Biochemist: The target is a DUF4219 domain-containing protein from Chlorella variabilis, possibly just one domain of it, and the binder is a nanobody.

Target sequence: MTTDGTSGISVERLDWNNYPAWAANMKFFLTTKKCWHMVIHTEPAANAEDRKADELALSYIGLCVKPVHQPTILRCTTSNQAWTTLQETFAAKTFARKLQLRRDLNSLKMC

Starting nanobody: QVQLVESGGGSAQPGGSLRLSCAVSGSIFNLYSMGWFRQAPGKQRELVARIYKLFGYINYADSVKGRFTISRDNGWNTVYLQSNSLKPEDSAVYYCNVALDIGPYGRLRNYWGQGTQVTVSS

A model of the two together, with the target as the first chain:
């Protein structure tokens, strides 16, 4: 898989095991791109600059998830919708996967 | 808790001016932004202007850019909206808003004032 971290700062792509770190790093990244405000506000864009910021934020989010998760982003029309959808999906499933992995490790005890 | 009290609304002629004020009380150590929204009868509440604590970035709706100016005092205890060149379409209830950053994953808690009426005669 070709990475696109060529400008020095990169965010590991979102998958089932890294949501807390991904979300924190993505918040910082989107802040440096001046589009984080569109991600966390629920009201529609009030001006052309905010519409552009929203489109950029949505695109960055889509590029920073693993390809298997990109269809979820492609169905979203705003960056807030994408962020909220990923939070609902991955925060809960990250917890569930950690719990399942603990059970699996306990069942593989060495003899 | 945060409490917000707006003042400065009223009636104006087209082309006139009003200055709205919002007194902010309570703990705002985690302040993200302060702003003004408005709602006309039968319409959804819309952003008018917002100022962010970080970097002092200021954001205006296209409909008010160049006519309205948001500002605040040094302590963030009062936020203002200087509303110039008023038009009949500016008539609405204006609400002060404070947003606090309350989570590591981009959660905000919003506080709203009771609103102040601005009426611009047609």
């Amino acid at each position: 898989m070709t990475t696109d971290g060529t400008s020095g700062i990169s965010v590991e792509r979102l998958d089932w095991n890294n949501y807390p770190a991904w979300a924190a790093n993505m918040k910082f990244f989107l802040t440096t791109k001046k589009c984080w405000h569109m991600v966390i506000h629920t009201e529609p864009a009030a001006n052309a600059e905010d519409r552009k910021a929203d489109e950029l934020a949505l695109s960055y989010i889509g590029l920073c998830v693993k390809p298997v998760h990109q269809p979820t982003i492609l169905r979203c029309t705003t960056s807030n919708q994408a962020w909220t959808t990923l939070q609902e999906t991955f925060a809960a499933k990250t917890f569930a996967r950690k719990l399942q992995l603990r059970r699996d490790l306990n069942s593989l005890k060495m003899c | 808790q945060v409490q917000l009290v707006e003042s400065g609304g009223g009636s104006a002629q087209p082309g006139g001016s009003l200055r709205l004020s919002c007194a902010v009380s309570g703990s705002i150590f985690n302040l993200y932004s302060m702003g003004w929204f408005r709602q006309a009868p039968g319409k959804q509440r819309e952003l008018v202007a917002r100022i962010y604590k970080l970097f002092g970035y200021i954001n205006y709706a296209d409909s008010v850019k160049g006519r309205f100016t948001i500002s605040r005092d040094n302590g963030w205890n009062t936020v203002y909206l200087q509303s110039n060149s008023l038009k009949p379409e500016d008539s609405a209830v204006y609400y002060c808003n404070v947003a606090l950053d309350i989570g590591p994953y981009g959660r905000l808690r919003n506080y709203w004032g009771q609103g102040t009426q601005v009426t611009v005669s047609s």

How does the design sit?

Structural biologist: All structures and binding effects here are inferred by computation, not observed. Numbering runs sequentially along each chain, without an antibody scheme.

The nanobody's CDR1 and CDR3 meet target helices around Pro20, Lys27, Trp36, Ile40 and Gln87. Its CDR2 reaches target His37, His41, Glu43, Asn47 and Asp50, while its framework lies along the loop carrying Glu43, Ala46 and Asn47.

Biochemist: The first step is p.Asn59Ser in CDR2, where the asparagine hydrogen-bonds to target Asn47 and Asp50. What happens to binding?

Structural biologist: Predicted binding increases, so this becomes the parent sequence. Serine keeps the same partners, while binder Phe55 now meets target Thr31 and binder Tyr57 hydrogen-bonds to target Asp50. The shorter side chain may let CDR2 settle closer.

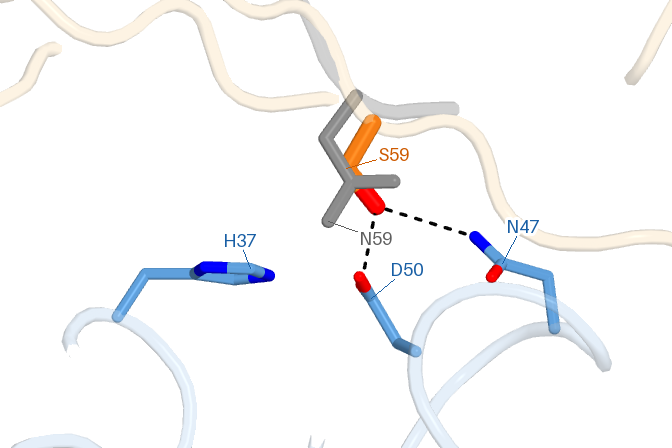
The p.Asn59Ser edit beside target His37, Asn47 and Asp50, with the old side chain gray, the new one orange and target residues blue. Here and below, any dashes link polar atoms that lie close in one sampled model; the description keeps to bonds found in a majority of the models.

Biochemist: Binder Tyr57 rests against target His37 as well as bonding to Asp50. Would p.Tyr57Lys help or hurt?

Structural biologist: Neither, really, in the prediction, and tyrosine stays. Lysine still touches target His37 and swaps the Asp50 bond for a salt bridge to Glu49, apparently an even trade.

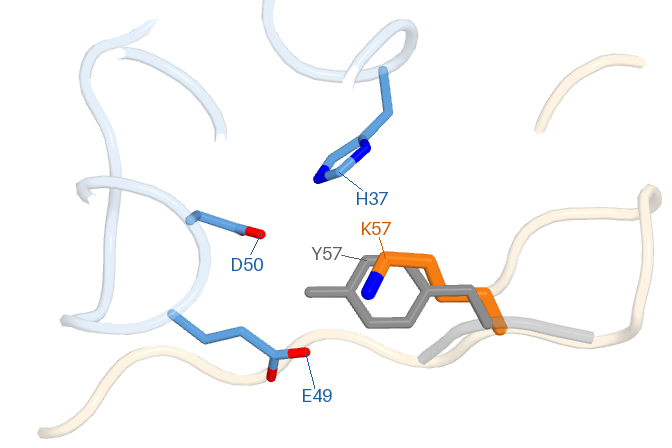
The p.Tyr57Lys edit with target His37, Glu49 and Asp50.

Biochemist: Arg107, in CDR3, has no lasting contact with the target. Does the p.Arg107Pro variant hold on more tightly?

Structural biologist: Seemingly not; its modelled grip loosens greatly, and the edit is dropped. Proline makes no lasting contact either, but the nanobody changes position, and its Tyr105 loses contact with target Pro20 and a backbone hydrogen bond to Trp83. Proline restricts the backbone and lacks an amide hydrogen, so it probably distorts the loop.

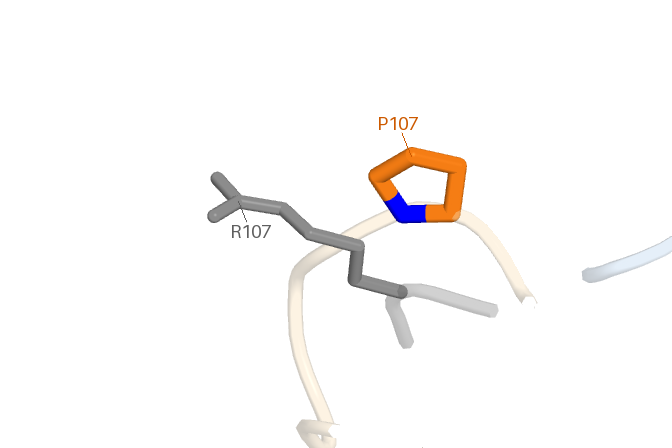
The p.Arg107Pro edit, with no target residue close enough to be drawn.

Biochemist: Next door, binder Leu108 leans on target Ile40. How should p.Leu108Phe rank against the parent sequence?

Structural biologist: Level with it in predicted binding, so leucine remains. The ring reaches target Trp36 as well as Ile40, and binder Tyr32 picks up target His37. There seems to be room for a larger hydrophobic group, but no reward.

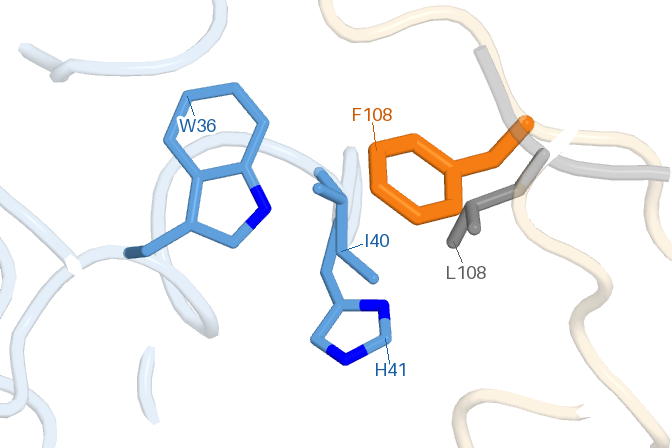
The p.Leu108Phe edit with target Trp36, Ile40 and His41.

Biochemist: Arg50, in CDR2, lies against target His41, hydrogen-bonds to it and forms a salt bridge with Glu43. True or false: p.Arg50Leu strengthens binding.

Structural biologist: False; computed binding gets weaker, and arginine stays. Leucine only grazes target His41 and cannot supply those polar interactions. Binder Arg45 takes up a salt bridge with target Glu43, and binder Tyr105 reaches target Tyr19, but these apparently do not compensate.

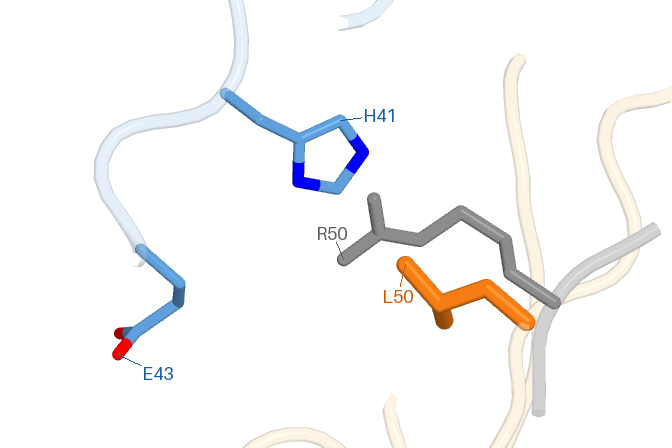
The p.Arg50Leu edit with target His41 and Glu43.

Biochemist: In CDR1, Tyr32 nestles against target Trp36, Ile40 and His41. What happens to binding with p.Tyr32Lys?

Structural biologist: It is predicted to decrease, so the edit is set aside. Lysine gives up that packing and brings a positive charge near target Lys27. Both the lost ring and the repulsion could contribute.

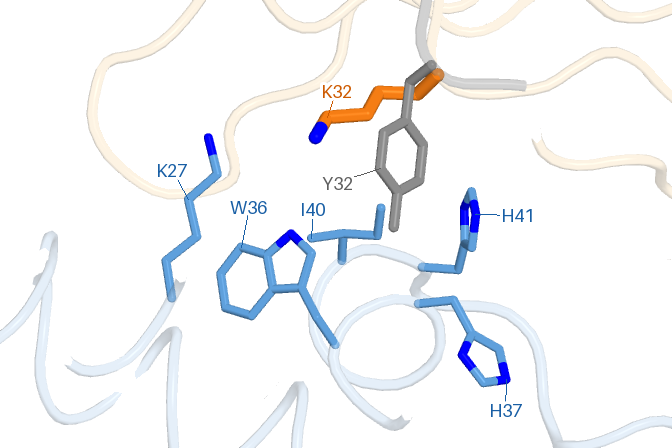
The p.Tyr32Lys edit with target Lys27, Trp36, His37, Ile40 and His41.

Biochemist: Phe55, in CDR2, touches target Thr31. Would p.Phe55Glu help or hurt?

Structural biologist: Help, by the prediction, and it joins Ser59 in the parent sequence. Glutamate merely brushes target Thr31. Binder Leu108 gains contact with target His41, while binder Tyr52 loses its hydrogen bond to that histidine. The contacts do not explain the gain; perhaps this peripheral position suits a charged, water-loving group better than a ring.

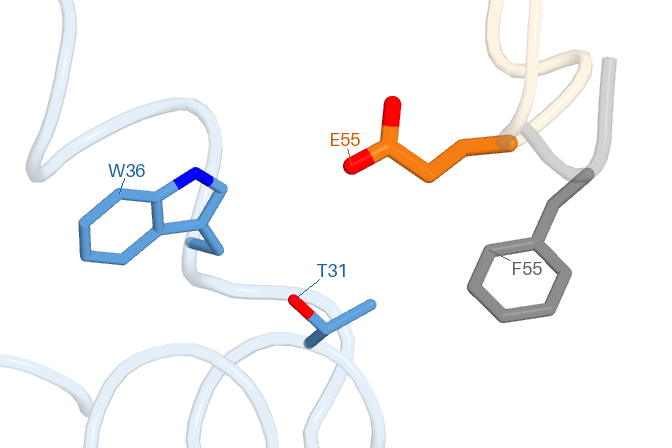
The p.Phe55Glu edit with target Thr31 and Trp36.

Biochemist: In this background, binder Tyr57 touches target His37 and Asp50, still hydrogen-bonding to the latter. Does p.Tyr57Lys now hold on more tightly?

Structural biologist: Seemingly not; its modelled grip stays similar, and tyrosine is retained. Lysine again touches target His37 and pairs with Glu49, but binder Lys65 loses its own salt bridge to that glutamate. The lysines may compete for one partner.

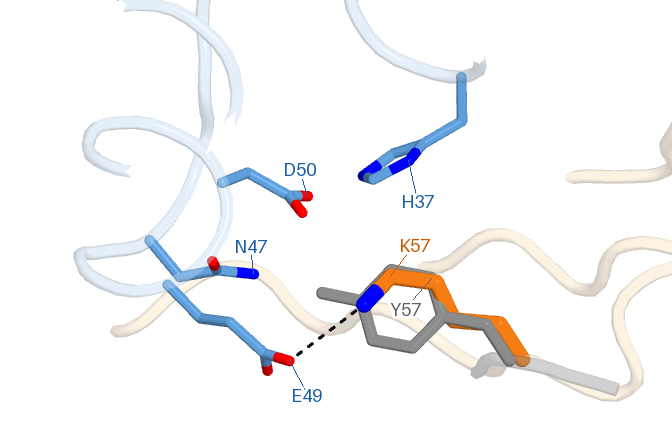
The p.Tyr57Lys edit with target His37, Asn47, Glu49 and Asp50.

Biochemist: Back to binder Arg50, which engages target His41 and Glu43. Where should p.Arg50Ser rank?

Structural biologist: Below the parent sequence in predicted binding, so it is discarded. Serine makes no persistent contact, and binder Tyr32, Tyr52 and Leu108 all lose their packing against target His41. Binder Arg45 again pairs with target Glu43. Arginine may help organize the whole cluster around the histidine.

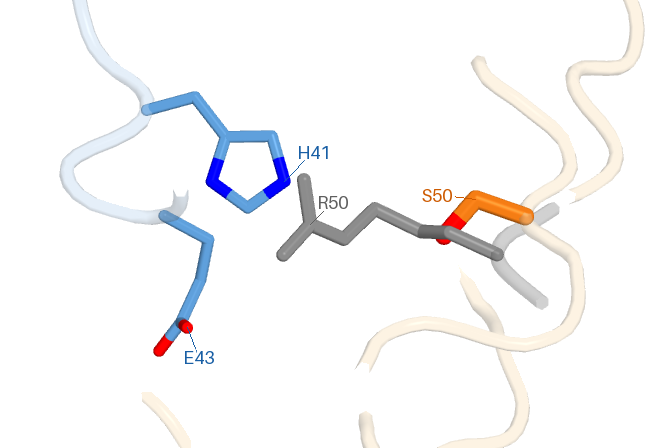
The p.Arg50Ser edit with target His41 and Glu43.

Biochemist: Tyr52, in CDR2, now sits against target His37 and His41. True or false: p.Tyr52His strengthens binding.

Structural biologist: True, predicted binding improves, and His52 enters the parent sequence. It keeps the contact with target His37 and restores a hydrogen bond to His41. The smaller ring plausibly places a polar atom at a better distance while still offering a flat face.

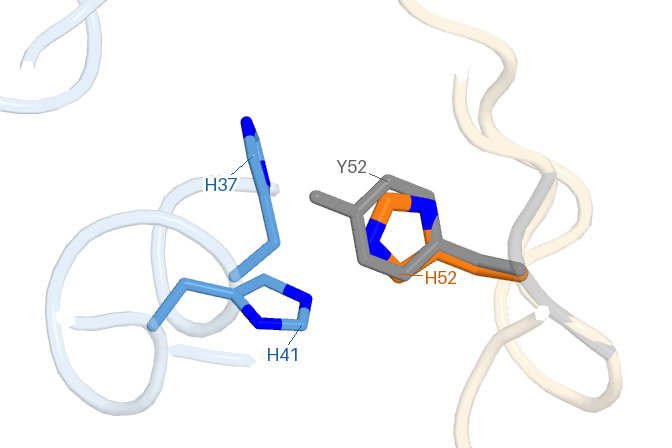
The p.Tyr52His edit with target His37 and His41.

Biochemist: Binder Tyr32 still covers target Trp36, Ile40 and His41. What does p.Tyr32Gly do to binding?

Structural biologist: Computed binding falls sharply, so tyrosine stays. Glycine has no stable contact, and the losses spread: binder His52 no longer bonds to target His41, and binder Ser59 and Lys65 let go of target Asn47. The ring probably helps seat the rest of the interface.

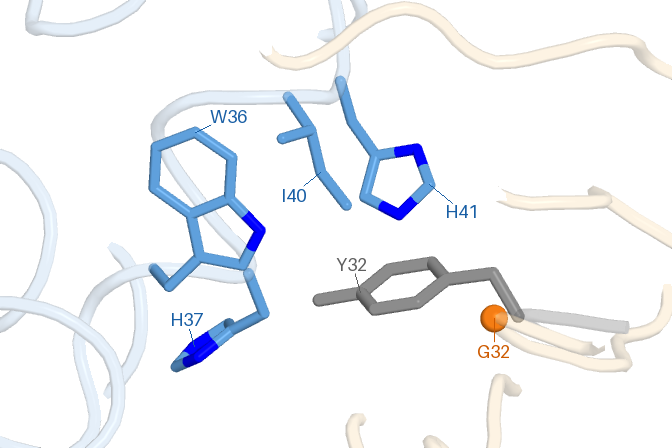
The p.Tyr32Gly edit with target Trp36, His37, Ile40 and His41.

Biochemist: Binder Glu55 only skims target Thr31, Trp36 and His37. Would p.Glu55Asp help or hurt?

Structural biologist: Neither is expected, and glutamate is kept. Aspartate makes no regular contact, binder Tyr57 stops packing against target Asp50, and binder Ser59 loses its bond to target Asn47. That either acid serves suggests polarity or charge matters here more than a particular contact.

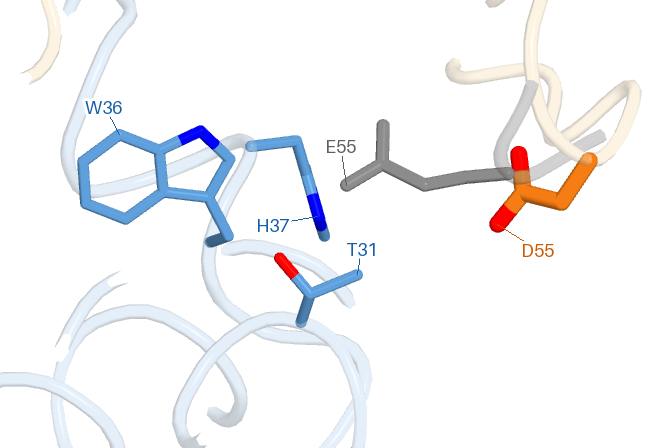
The p.Glu55Asp edit with target Thr31, Trp36 and His37.

Biochemist: Binder Arg50 keeps its hydrogen bond to target His41 and its salt bridge to Glu43. Does the p.Arg50Tyr variant hold on more tightly?

Structural biologist: Seemingly not; its predicted grip is far looser, and the edit is rejected. Tyrosine lies against target His41 but makes neither polar interaction. Binder His52 trades its bond to that histidine for simple packing, and binder Leu108 loses touch with it. Like leucine and serine, tyrosine lacks arginine's charged tip, and its bulk may also disturb the neighbours.

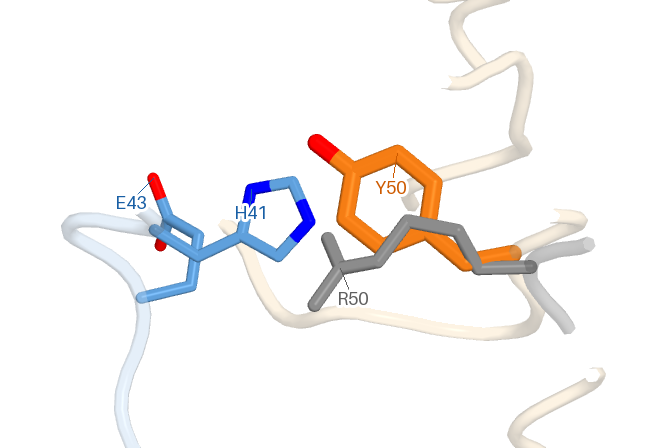
The p.Arg50Tyr edit with target His41 and Glu43.

Biochemist: Tyr105, in CDR3, lies over target Tyr19, Pro20 and Ala23, with backbone hydrogen bonds to Trp83 and Gln87. How should p.Tyr105Met rank?

Structural biologist: Level with the parent sequence, as modelled, so it is not carried forward. Methionine preserves all those contacts. Binder Arg107 gains a hydrogen bond to target Gln87, while binder Lys65 slips off target Asn47. Hydrophobic bulk and backbone placement seem to count more than the ring.

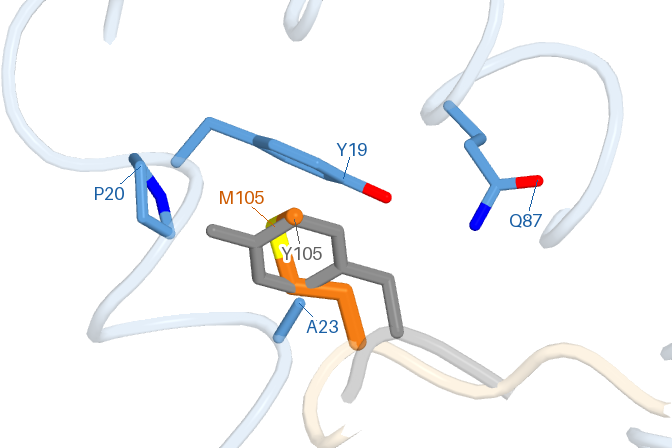
The p.Tyr105Met edit with target Tyr19, Pro20, Ala23 and Gln87.

Biochemist: Take binder Tyr32 again, against target Trp36, Ile40 and His41. True or false: p.Tyr32Trp strengthens binding.

Structural biologist: False; predicted binding gets much weaker, and tyrosine remains. Tryptophan still meets target Trp36 and Ile40 and hydrogen-bonds to His41, but binder Arg50 loses its own bond to that histidine. The contacts only partly explain so large a drop. Taken with lysine and glycine, it suggests a site closely fitted to tyrosine's size and shape.

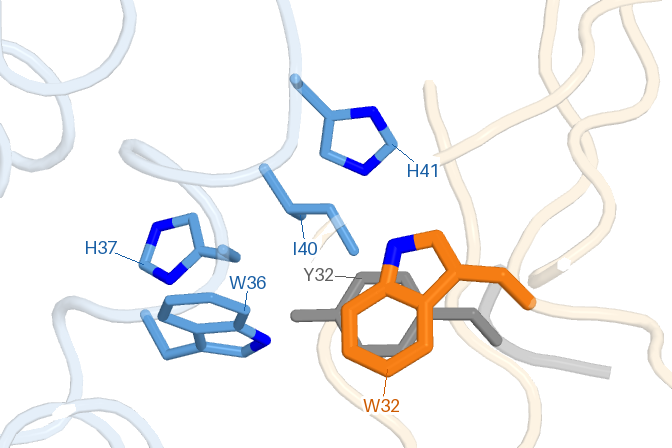
The p.Tyr32Trp edit with target Trp36, His37, Ile40 and His41.

Biochemist: Asp101, in CDR3, forms a salt bridge with target Lys27. What happens to binding with p.Asp101Glu?

Structural biologist: Predicted binding stays put, as does the parent sequence. Glutamate keeps the bridge and also touches target Ile40. The flexible lysine can probably accommodate either length of acid.

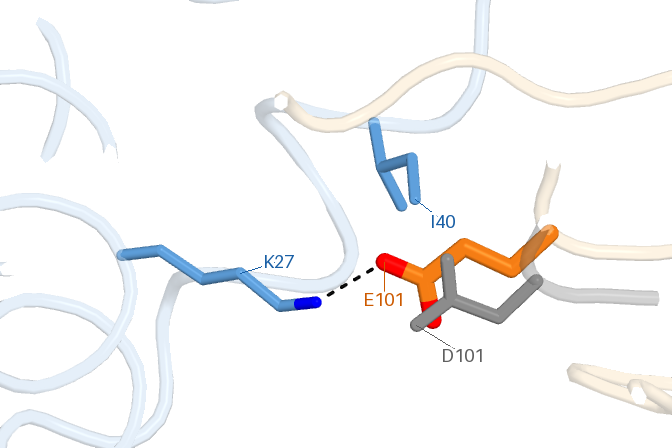
The p.Asp101Glu edit with target Lys27 and Ile40.

Biochemist: Binder Tyr57 still contacts target His37 and hydrogen-bonds to Asp50. Would p.Tyr57Leu help or hurt?

Structural biologist: Neither, computationally, so tyrosine stays. Leucine keeps only the contact with target His37, and binder Ser59 loses its bond to target Asn47. Since lysine also does without the Asp50 bond, that interaction looks dispensable.

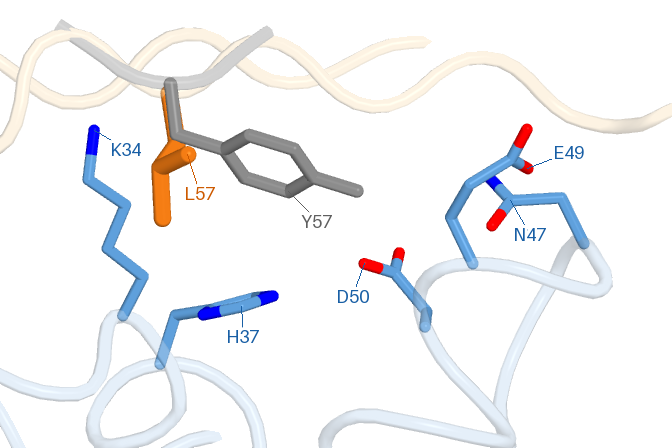
The p.Tyr57Leu edit with target Lys34, His37, Asn47, Glu49 and Asp50.

Biochemist: Which design comes out best overall?

Structural biologist: The one carrying p.Tyr52His/p.Phe55Glu/p.Asn59Ser, all in CDR2. It is predicted to bind far better than the start, with a confidently modelled interface.

Final nanobody: QVQLVESGGGSAQPGGSLRLSCAVSGSIFNLYSMGWFRQAPGKQRELVARIHKLEGYISYADSVKGRFTISRDNGWNTVYLQSNSLKPEDSAVYYCNVALDIGPYGRLRNYWGQGTQVTVSS

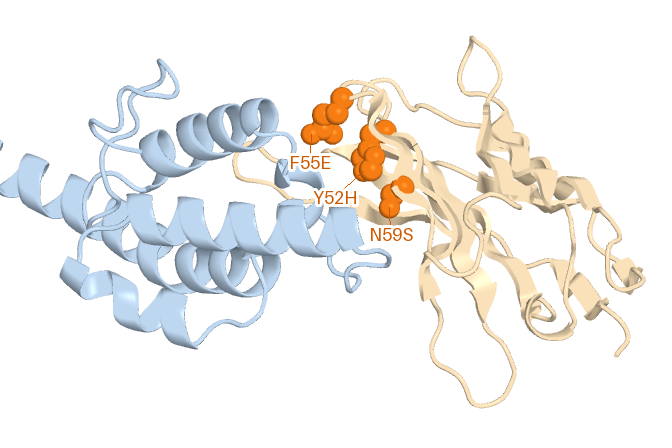
The whole final complex, with the target pale blue, the binder pale orange and the side chains that differ from the start as orange spheres.

Biochemist: So what does this target want from a binder?

Structural biologist: The predictions favor a close fit around target Trp36, Ile40, His41 and Glu43. Binder Tyr32 supplies a ring of suitable size, Arg50 a long, positively charged hydrogen-bond donor, and His52 a compact polar ring. They also favor a small hydrogen-bonding serine at binder position 59, facing target Asn47 and Asp50, and an acid over phenylalanine at 55.

Other binder positions look more forgiving: either acid at 101 opposite target Lys27, tyrosine or methionine at 105, leucine or phenylalanine at 108, and tyrosine, lysine or leucine at 57. The framework contacts along the target loop persist, though no step tests them directly.

The predictions argue against swapping binder Arg50 for an uncharged residue, against glycine, lysine or tryptophan at 32, and against proline at 107, where a residue with no lasting target contact still seems to shape how CDR3 meets the surface.